User: The target is an ASCH domain-containing protein from Alphaproteobacteria: MYRKFDLTNEHLKFLVKFSDKMNFQVDANFKIRCIGWNQEVSKKILFYIVNNEKVGTYSLPWLHERYPWSKSNIGDYILHVDFKGKPFAIVQIIKLELLCFKDITQNHTNFDGPPVRDINIWKKLHQEYWSRELKAINKKTTPEMPVVIEEFKCIFFIEDDLSDENSKKE
The starting antibody Fv is: VH: QVQLVQSGAEVKKTGSSVKVSCKASGYTSTNYAVHWVRQAPGQALEWMGHFVTITDFIKYNDKFKGRVTLTVDRSMSTAYMELSSLRSEDTAMYYCKTGRVRFDYWGQGTMVTVSS VL: DIVMTQSPDSLAVSLGERATINCKSSQSLSQYSNGNLVLTWYQQKPGQPPKLLIYWTSKRASGVPDRFSGSGSGTDFTLTISSLQAEDVAVYYCQNNGNYPFTFGQGTKVEIK

Structure prediction before any mutation:
Amino acid sequence: MYRKFDLTNEHLKFLVKFSDKMNFQVDANFKIRCIGWNQEVSKKILFYIVNNEKVGTYSLPWLHERYPWSKSNIGDYILHVDFKGKPFAIVQIIKLELLCFKDITQNHTNFDGPPVRDINIWKKLHQEYWSRELKAINKKTTPEMPVVIEEFKCIFFIEDDLSDENSKKE
Amino acid sequence: QVQLVQSGAEVKKTGSSVKVSCKASGYTSTNYAVHWVRQAPGQALEWMGHFVTITDFIKYNDKFKGRVTLTVDRSMSTAYMELSSLRSEDTAMYYCKTGRVRFDYWGQGTMVTVSS
Amino acid sequence: DIVMTQSPDSLAVSLGERATINCKSSQSLSQYSNGNLVLTWYQQKPGQPPKLLIYWTSKRASGVPDRFSGSGSGTDFTLTISSLQAEDVAVYYCQNNGNYPFTFGQGTKVEIK
């Protein structure tokens, strides 16, 4: 989530393809995000998103100023890119919830992809992840740290990237 | 060819409501976003809000403080804008618009005149 | 709300001459997606609804002649008509398409000198 991606011609072509198919355009306030620490994990997360198996993303208000693309408002569009920055899917943020890390329940983590839905797995992974990211602002994770839960709906994706290995050479 | 046709001009008293319709034709899909924009005589354009049909997402311009209600009747391919608690300064031409990245479609406009 | 300020309010230009319209935003429109996507230009002729002229700051809409061009980033944006034609007499509006609410400039009236 905290990698910055510049706008590319591939992104612009993808947005035109979206608008031609969906009869409207992504508003210019969209964010570009990649989720996952490597290419294989990121591709699995993208498959969960386009199959409606992951319908939530989580961010820290403490990091929003430093990483503004990690902040969302209801109605915002997110252009999800793969690990190399190639456009893959468009989602719209439909709901936001703010709570303390300690108050996150299984119901909240059920929005995440199947491998990490278990609250104990989810909290351990996110505490480790955010401990590394919070070093940039000289903070540590705490049970009281605020967390925003972003619920979203996938509205468009590139079909070629869902095919097997042979289709990738096309 | 996409075409937006709006309802006819309205004369209203202060404190009442107006509901403007915008019927879409020529689209091959029920997916679109309808924006509502008004223009008081001799004044700039003013964005009122939009409705995104695929997600049912609605965003209003907070200037109107809940006086605007946007709805869509998908079976009739018709969008509606209702403005309540009308004031004389709400006298304006009201437009609906949709569009894709490289082109847009505007309704012909609906003149709403508000008098006491 | 982001205020969009156009200059000049009106402009008289001889046929075939260059017309330049400026649009300034009260704050940067781009936050993370390059400022090239955040600004739209419209043309409005008397008695007609507005018409899309320039999208994504610098891209001409379908059917718009190449004498129209847009440029800019951050807070400063420009619409240029390289060689004014009689049919270009209209009011031109910029619109913030980056942040809610999507505010318009006050308009610039272009006339033949």
């Amino acid at each position: 989530m905290y990698r910055k991606f510049d706008l590319t011609n591939e992104h612009l072509k993808f947005l035109v393809k979206f608008s031609d198919k969906m009869n409207f355009q992504v508003d210019a306030n969209f964010k570009i995000r990649c989720i996952g620490w490597n290419q294989e994990v990121s591709k699995k997360i993208l498959f969960y998103i386009v199959n409606n198996e992951k319908v939530g993303t989580y961010s820290l208000p403490w990091l929003h100023e430093r990483y503004p693309w990690s902040k969302s408002n209801i109605g915002d569009y997110i252009l999800h890119v793969d690990f190399k920055g190639k456009p893959f899917a468009i989602v719209q943020i439909i709901k936001l919830e703010l709570l303390c890390f300690k108050d996150i329940t299984q119901n909240h983590t059920n929005f995440d992809g199947p491998p990490v839905r278990d609250i104990n797995i989810w909290k351990k992974l996110h505490q480790e992840y955010w401990s590394r990211e919070l070093k940039a602002i000289n903070k540590k994770t705490t049970p009281e740290m605020p967390v925003v839960i972003e619920e979203f709906k996938c509205i468009f994706f590139i079909e070629d990237d869902l095919s097997d290995e042979n289709s990738k050479k096309e | 060819q996409v075409q937006l046709v709006q309802s006819g001009a309205e004369v209203k008293k202060t404190g009442s409501s107006v509901k403007v319709s915008c019927k879409a034709s020529g689209y091959t899909s029920t997916n679109y976003a309808v924006h509502w924009v008004r223009q008081a005589p001799g004044q700039a354009l003013e964005w009122m809000g939009h409705f995104v049909t695929i997600t049912d997402f609605i965003k209003y311009n907070d200037k109107f403080k809940g006086r605007v209600t946007l709805t869509v009747d998908r079976s009739m391919s018709t969008a509606y804008m209702e403005l309540s608690s009308l004031r004389s300064e709400d006298t304006a031409m009201y437009y609906c618009k949709t569009g894709r990245v490289r082109f847009d479609y505007w309704g012909q406009g609906t003149m709403v005149t508000v008098s006491s | 709300d982001i205020v969009m300020t156009q200059s000049p309010d009106s402009l008289a230009v001889s046929l075939g001459e260059r017309a330049t319209i400026n649009c300034k935003s009260s704050q940067s429109l781009s936050q993370y997606s390059n400022g090239n996507l955040v600004l739209t230009w419209y043309q409005q002729k008397p008695g007609q609804p507005p018409k899309l002229l320039i999208y994504w700051t610098s891209k001409r809409a379908s059917g718009v002649p190449d004498r129209f061009s847009g440029s800019g980033s951050g807070t400063d944006f420009t619409l240029t008509i390289s060689s004014l034609q009689a049919e270009d007499v209209a009011v031109y509006y910029c619109q913030n398409n980056g942040n809610y609410p999507f505010t318009f400039g006050q308009g610039t009236k272009v006339e033949i000198k």
Where do they meet?

Advisor: Numbering sequentially along each chain, the heavy loops cover target Ser19 to Gln25 and reach Gln92 and Lys153. The light loops meet target Leu7, Leu12 and Asp27 to Lys31. All structures and effects here come from computational predictions assessed at the interface, not from measurements.

User: What does the first trial, heavy p.Tyr32Asn/p.Phe57Asp, do?

Advisor: It is far less likely to bind, by the model, and yields no reliable pose. Tyr32 only grazed the target, whereas Phe57 lay against target Ile74, Gly75 and Gln92, where a charge may be unwelcome.

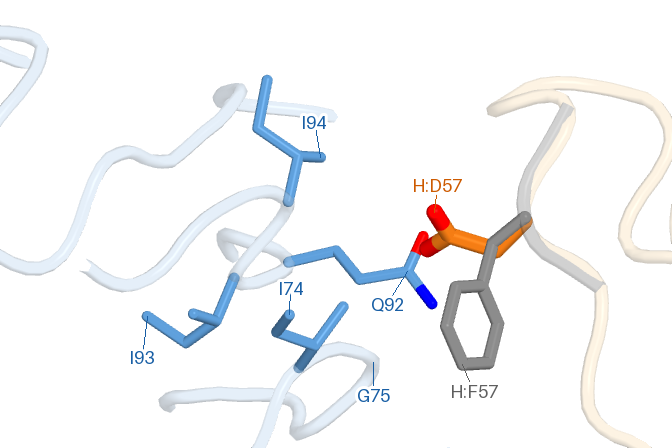
Heavy p.Phe57Asp, overlaid on the earlier pose near target Ile74, Gly75 and Gln92, with the old side chain gray, the new orange and the target blue. Only one of the repeated predictions is pictured each time, with dashes for its possible hydrogen bonds; the text goes by what most predictions agree on, which may be fewer bonds.

User: And heavy p.Arg100Lys/p.Val101Leu?

Advisor: The predicted effect is positive, making this the current lead. Lys100 keeps arginine's hydrogen bond to target Asn23 and adds one to the Asp20 backbone. The longer Leu101 reaches target Val16 while retaining its backbone bond to Ser19. Either could be responsible.

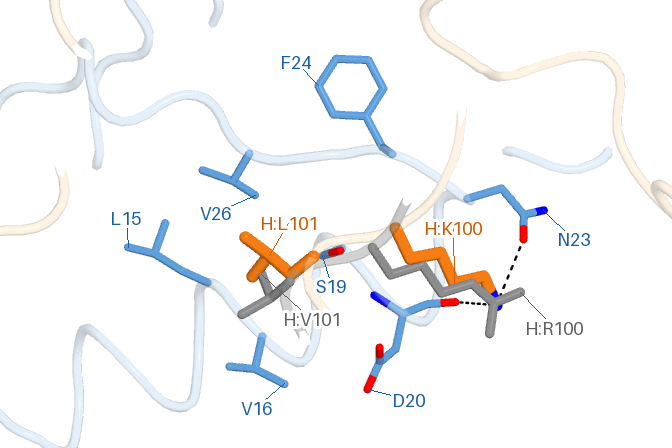
Heavy p.Arg100Lys/p.Val101Leu beside target Val16, Ser19, Asp20 and Asn23.

User: What about heavy p.Asp104Tyr with light p.Gly35Val/p.Tyr100Arg?

Advisor: This outperforms in silico, and all three enter the current lead. Each position had little or no steady contact. Now heavy Tyr104 hydrogen-bonds to target Gln25, light Val35 rests against Leu7, and light Arg100 forms a salt bridge with Asp27 while bonding to the Gly75 backbone.

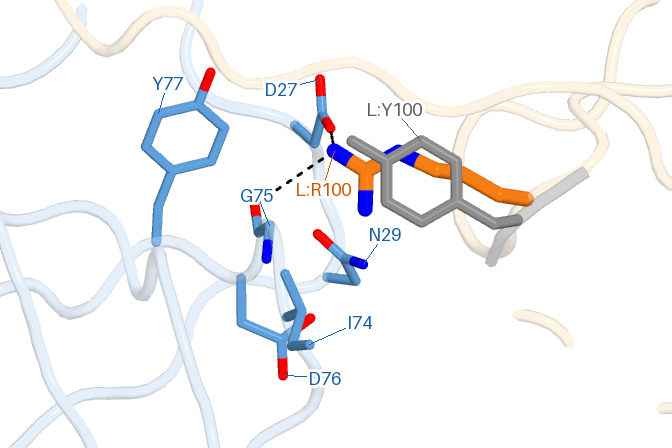
Light p.Tyr100Arg beside target Asp27 and Gly75.

User: Heavy p.Phe57Ile/p.Lys100Gly?

Advisor: The predicted effect is neutral, so the current lead stays. Ile57 trades target Ile74 and Gly75 for Ile94, and Gly100 gives up lysine's hold on Asp20. New hydrogen bonds, including heavy Gly99 to target Asn23, may compensate.

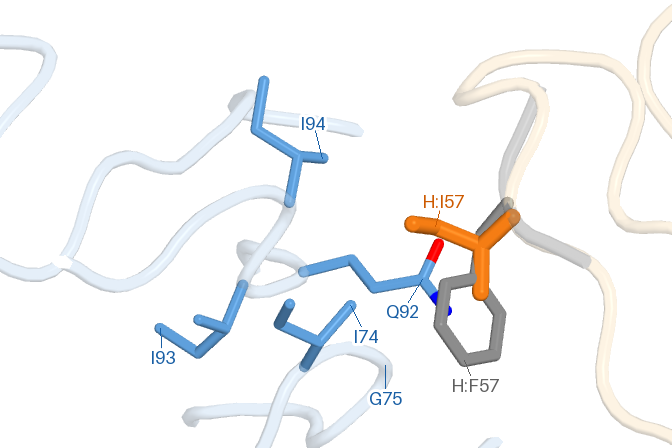
Heavy p.Phe57Ile near target Ile74, Gln92 and Ile94.

User: Suppose heavy p.Lys100Gly/p.Tyr104Trp instead?

Advisor: It is about as likely to bind, by the model. Gly100 again lets go of target Asp20, and Trp104 lacks the hydroxyl of tyrosine and loses the bond to Gln25. Neither contact appears essential.

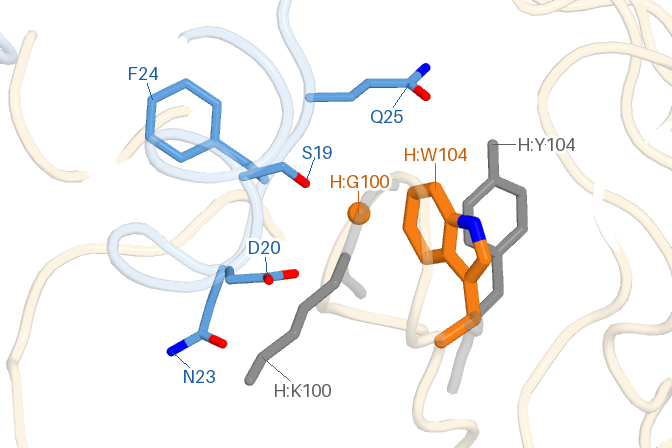
Heavy p.Lys100Gly/p.Tyr104Trp near target Asp20, Asn23 and Gln25.

User: How does heavy p.Tyr27Phe/p.Ile54Phe with light p.Arg100Ser fare?

Advisor: It performs comparably in silico. Heavy Phe27 drops the hydrogen bond to target Asn23, and light Ser100 loses the salt bridge. Heavy Phe54 shifts from target Phe24 to Met22, still touching Ile155. Fresh contacts from light Gly98 and Asn99 to target Asn29 may offset the losses.

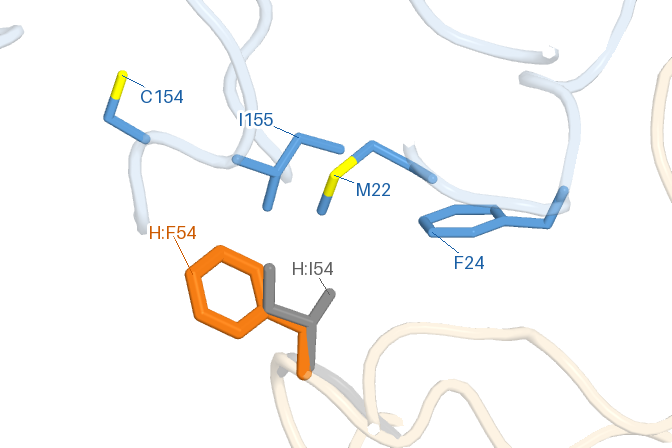
Heavy p.Ile54Phe among target Met22, Phe24 and Ile155.

User: And heavy p.Ala33Ser/p.Thr55Ile?

Advisor: That is a much poorer predicted binder. Ser33 still meets target Phe24, but brings a polar group to its ring. Ile55 packs against target Gln92, Ile94 and Lys153, yet cannot make threonine's hydrogen bond to Gln92. That loss is a plausible cause, though not isolated.

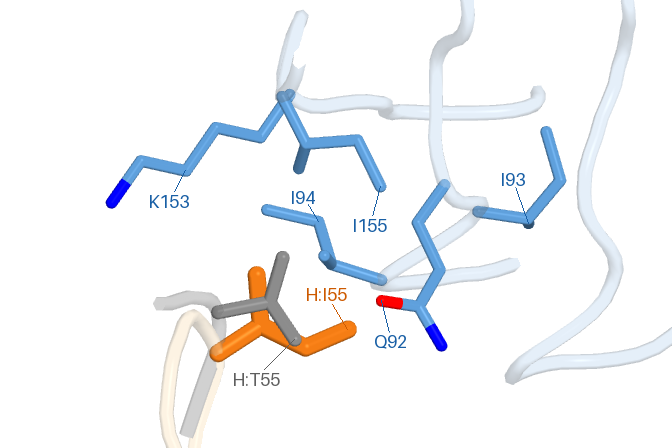
Heavy p.Thr55Ile beside target Gln92, Ile94 and Lys153.

User: What follows from heavy p.Gly99Pro with light p.Tyr32Phe?

Advisor: The predicted effect is negligible. Heavy Pro99 settles against target Gln25, which glycine merely brushed. Light Phe32 loses the bond to the target Phe30 backbone but adds greasy contact with Leu7 and Ile32, perhaps an even exchange.

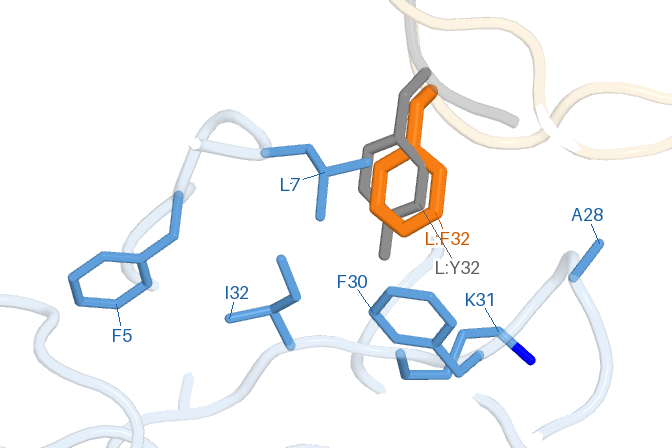
Light p.Tyr32Phe near target Leu7, Phe30 and Ile32.

User: What if heavy p.Lys100Arg/p.Leu101Val and light p.Arg100Tyr restore those starting residues?

Advisor: The design underperforms in silico. Heavy Val101 still bonds to target Ser19, but heavy Arg100 touches Asp20 without lysine's hydrogen bond, and light Tyr100 forfeits the Asp27 salt bridge. Those polar losses may add up.

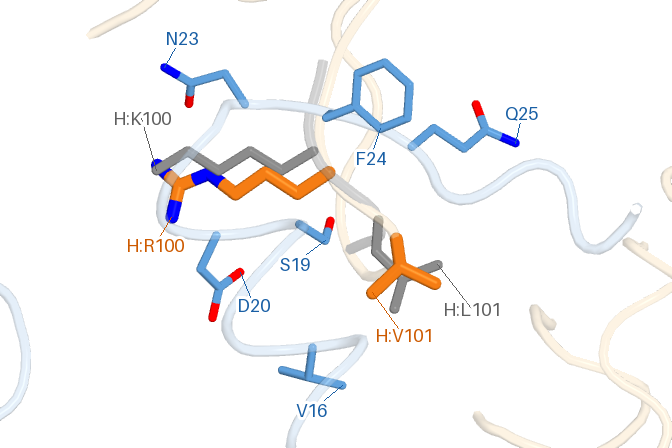
Heavy p.Lys100Arg/p.Leu101Val near target Val16, Ser19 and Asp20.

User: Heavy p.Gly99Arg with light p.Arg100Leu?

Advisor: The predicted effect is negative. Heavy Arg99 turns a glancing contact with target Gln25 into hydrogen bonding, while light Leu100 abandons Asp27 and Gly75. Since losing that salt bridge was tolerated with serine, it may not explain everything.

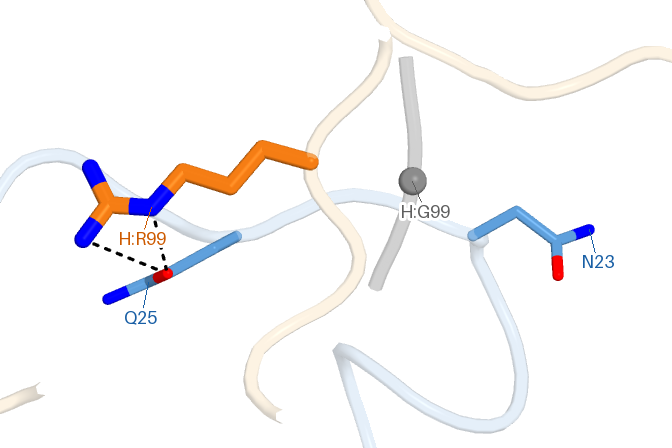
Heavy p.Gly99Arg beside target Asn23 and Gln25.

User: How about heavy p.Leu101Phe with light p.Leu37Val?

Advisor: This is less likely to bind, by the model. Heavy Phe101 adds packing on target Val16 and Ser19, but light Val37 withdraws from the hydrophobic cluster of Leu7, Leu12 and Phe30. Valine is probably too short to fill it.

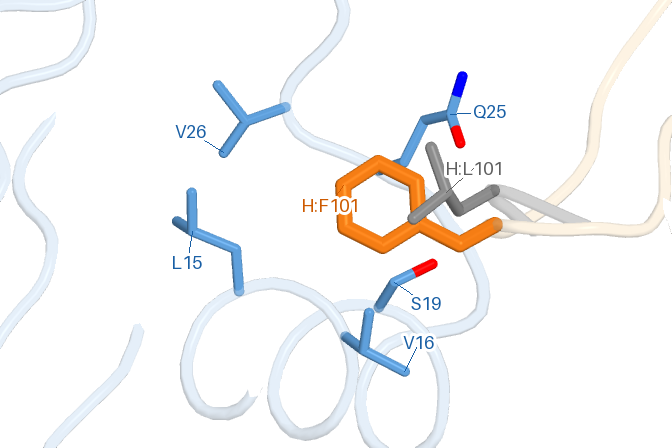
Heavy p.Leu101Phe near target Val16, Ser19 and Gln25.

User: And heavy p.Leu101Val with light p.Val35Asn/p.Arg100Tyr?

Advisor: They give a poorer predicted binder. Heavy Val101 preserves leucine's contacts, but light Asn35 swaps packing on target Leu7 for a bond to the Phe30 backbone, and light Tyr100 loses the salt bridge. Light Asn97 also releases target Ala28, so the damage may lie in the light loops.

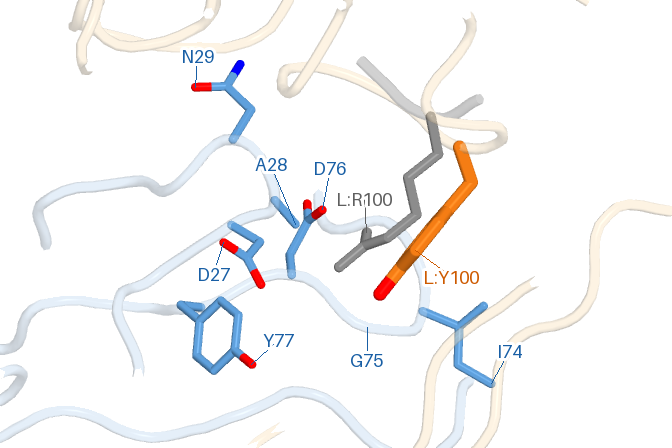
Light p.Arg100Tyr near target Asp27 and Gly75.

User: What does heavy p.Leu101Ser with light p.Gln31Met do?

Advisor: It underperforms in silico. Heavy Ser101 keeps the backbone bond to target Ser19 but no longer covers Gln25. Light Met31 leaves target Asn29 for Lys31, Pro68 and Trp69. The new packing apparently cannot replace the old.

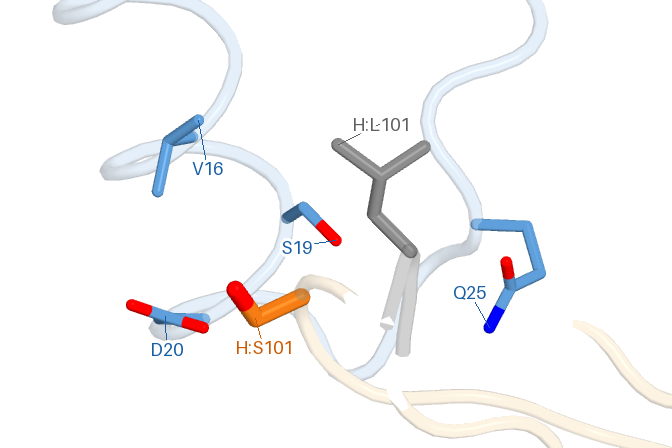
Heavy p.Leu101Ser near target Ser19 and Gln25.

User: Heavy p.Thr55Val with light p.Tyr32Ile/p.Arg100Glu?

Advisor: The predicted effect is strongly negative. Heavy Val55 has threonine's shape without its hydroxyl, and loses target Gln92. Light Ile32 surrenders the bond and packing at target Phe30, while light Glu100 puts a negative charge beside Asp27, probably repelling it. All three could contribute.

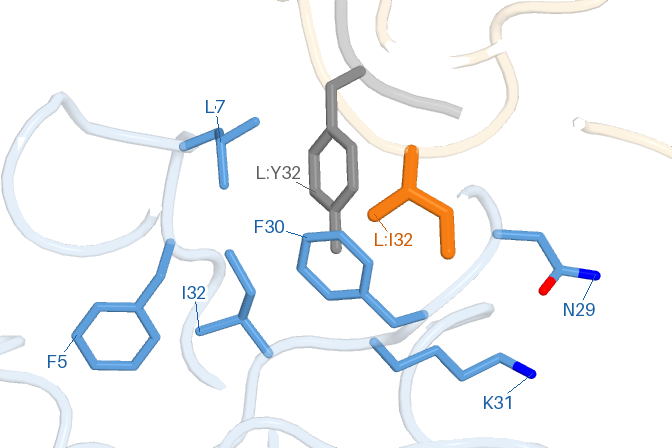
Light p.Tyr32Ile near target Phe30 and Lys31.

User: What about heavy p.Arg102His with light p.Gly98Tyr?

Advisor: This is a better predicted binder and becomes the current lead. Heavy Arg102 had only skimmed target Val16, whereas histidine hydrogen-bonds to Asp20. Light Tyr98 lies against target Ala28 and Asn29, which glycine hardly reached, and bonds to Asn29 through its backbone. Both seem to engage underused surface.

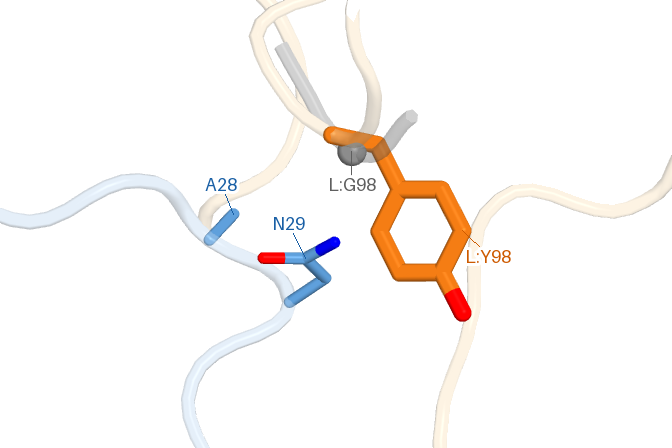
Light p.Gly98Tyr beside target Ala28 and Asn29.

User: And heavy p.Thr55Lys with light p.Leu37Val/p.Val38Thr?

Advisor: It underperforms badly in silico, with no dependable pose to inspect. The substitutions remove the hydroxyl bonded to target Gln92, shorten the leucine at Leu7, Leu12 and Phe30, and make the contact with Ala28 polar. Heavy Lys55 might also repel target Lys153.

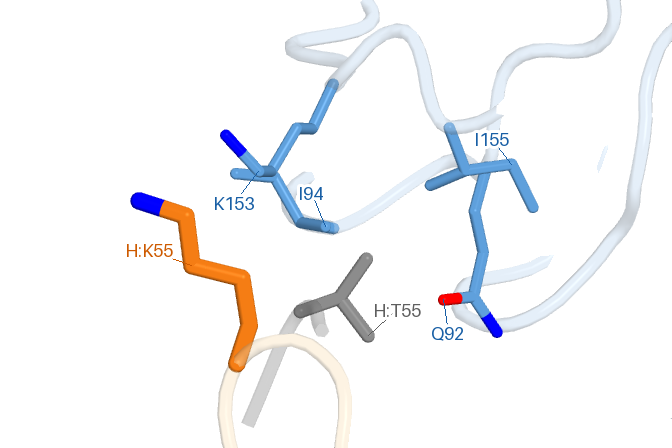
Heavy p.Thr55Lys near target Gln92 and Lys153.

User: Which design comes out best?

Advisor: The one carrying heavy p.Arg100Lys/p.Val101Leu/p.Arg102His/p.Asp104Tyr and light p.Gly35Val/p.Gly98Tyr/p.Tyr100Arg. It is a far better predicted binder than the start, with a confidently modelled interface: VH: QVQLVQSGAEVKKTGSSVKVSCKASGYTSTNYAVHWVRQAPGQALEWMGHFVTITDFIKYNDKFKGRVTLTVDRSMSTAYMELSSLRSEDTAMYYCKTGKLHFYYWGQGTMVTVSS VL: DIVMTQSPDSLAVSLGERATINCKSSQSLSQYSNVNLVLTWYQQKPGQPPKLLIYWTSKRASGVPDRFSGSGSGTDFTLTISSLQAEDVAVYYCQNNYNRPFTFGQGTKVEIK

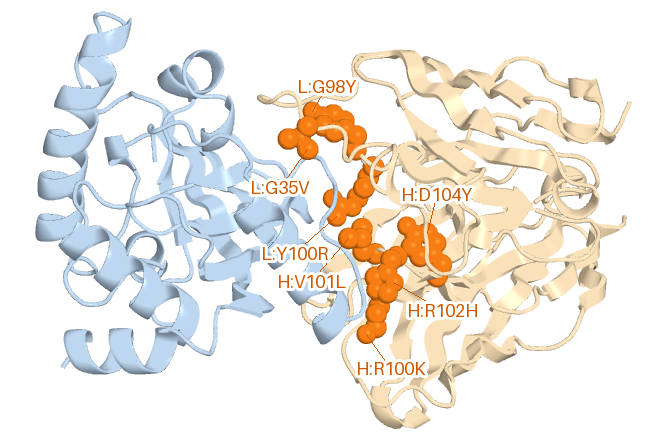
The final complex, with the target pale blue, the binder pale orange and side chains that differ from the start as orange spheres.

User: So what does this target want?

Advisor: Substitutions always came in groups, so individual roles are inferred. The predictions favor a small hydroxyl at heavy 55 for target Gln92, with hydrophobic side chains at heavy 33, 52, 54 and 57 around Phe24, Ile74 and Ile155. Light Val35, Leu37 and Trp56 suit the greasy patch spanning target Leu7, Leu12, Leu15 and Phe30.

They also favor heavy Leu101 beside target Ser19 and Gln25, heavy His102 bonding to Asp20, light Tyr98 over Ala28 and Asn29, and light Arg100 facing Asp27, although serine there can be tolerated. Heavy 100 and 104 look more forgiving. Avoid replacing heavy Thr55, shortening light Leu37, or putting an acid at heavy 57 or light 100, since every variant doing so was a poorer predicted binder.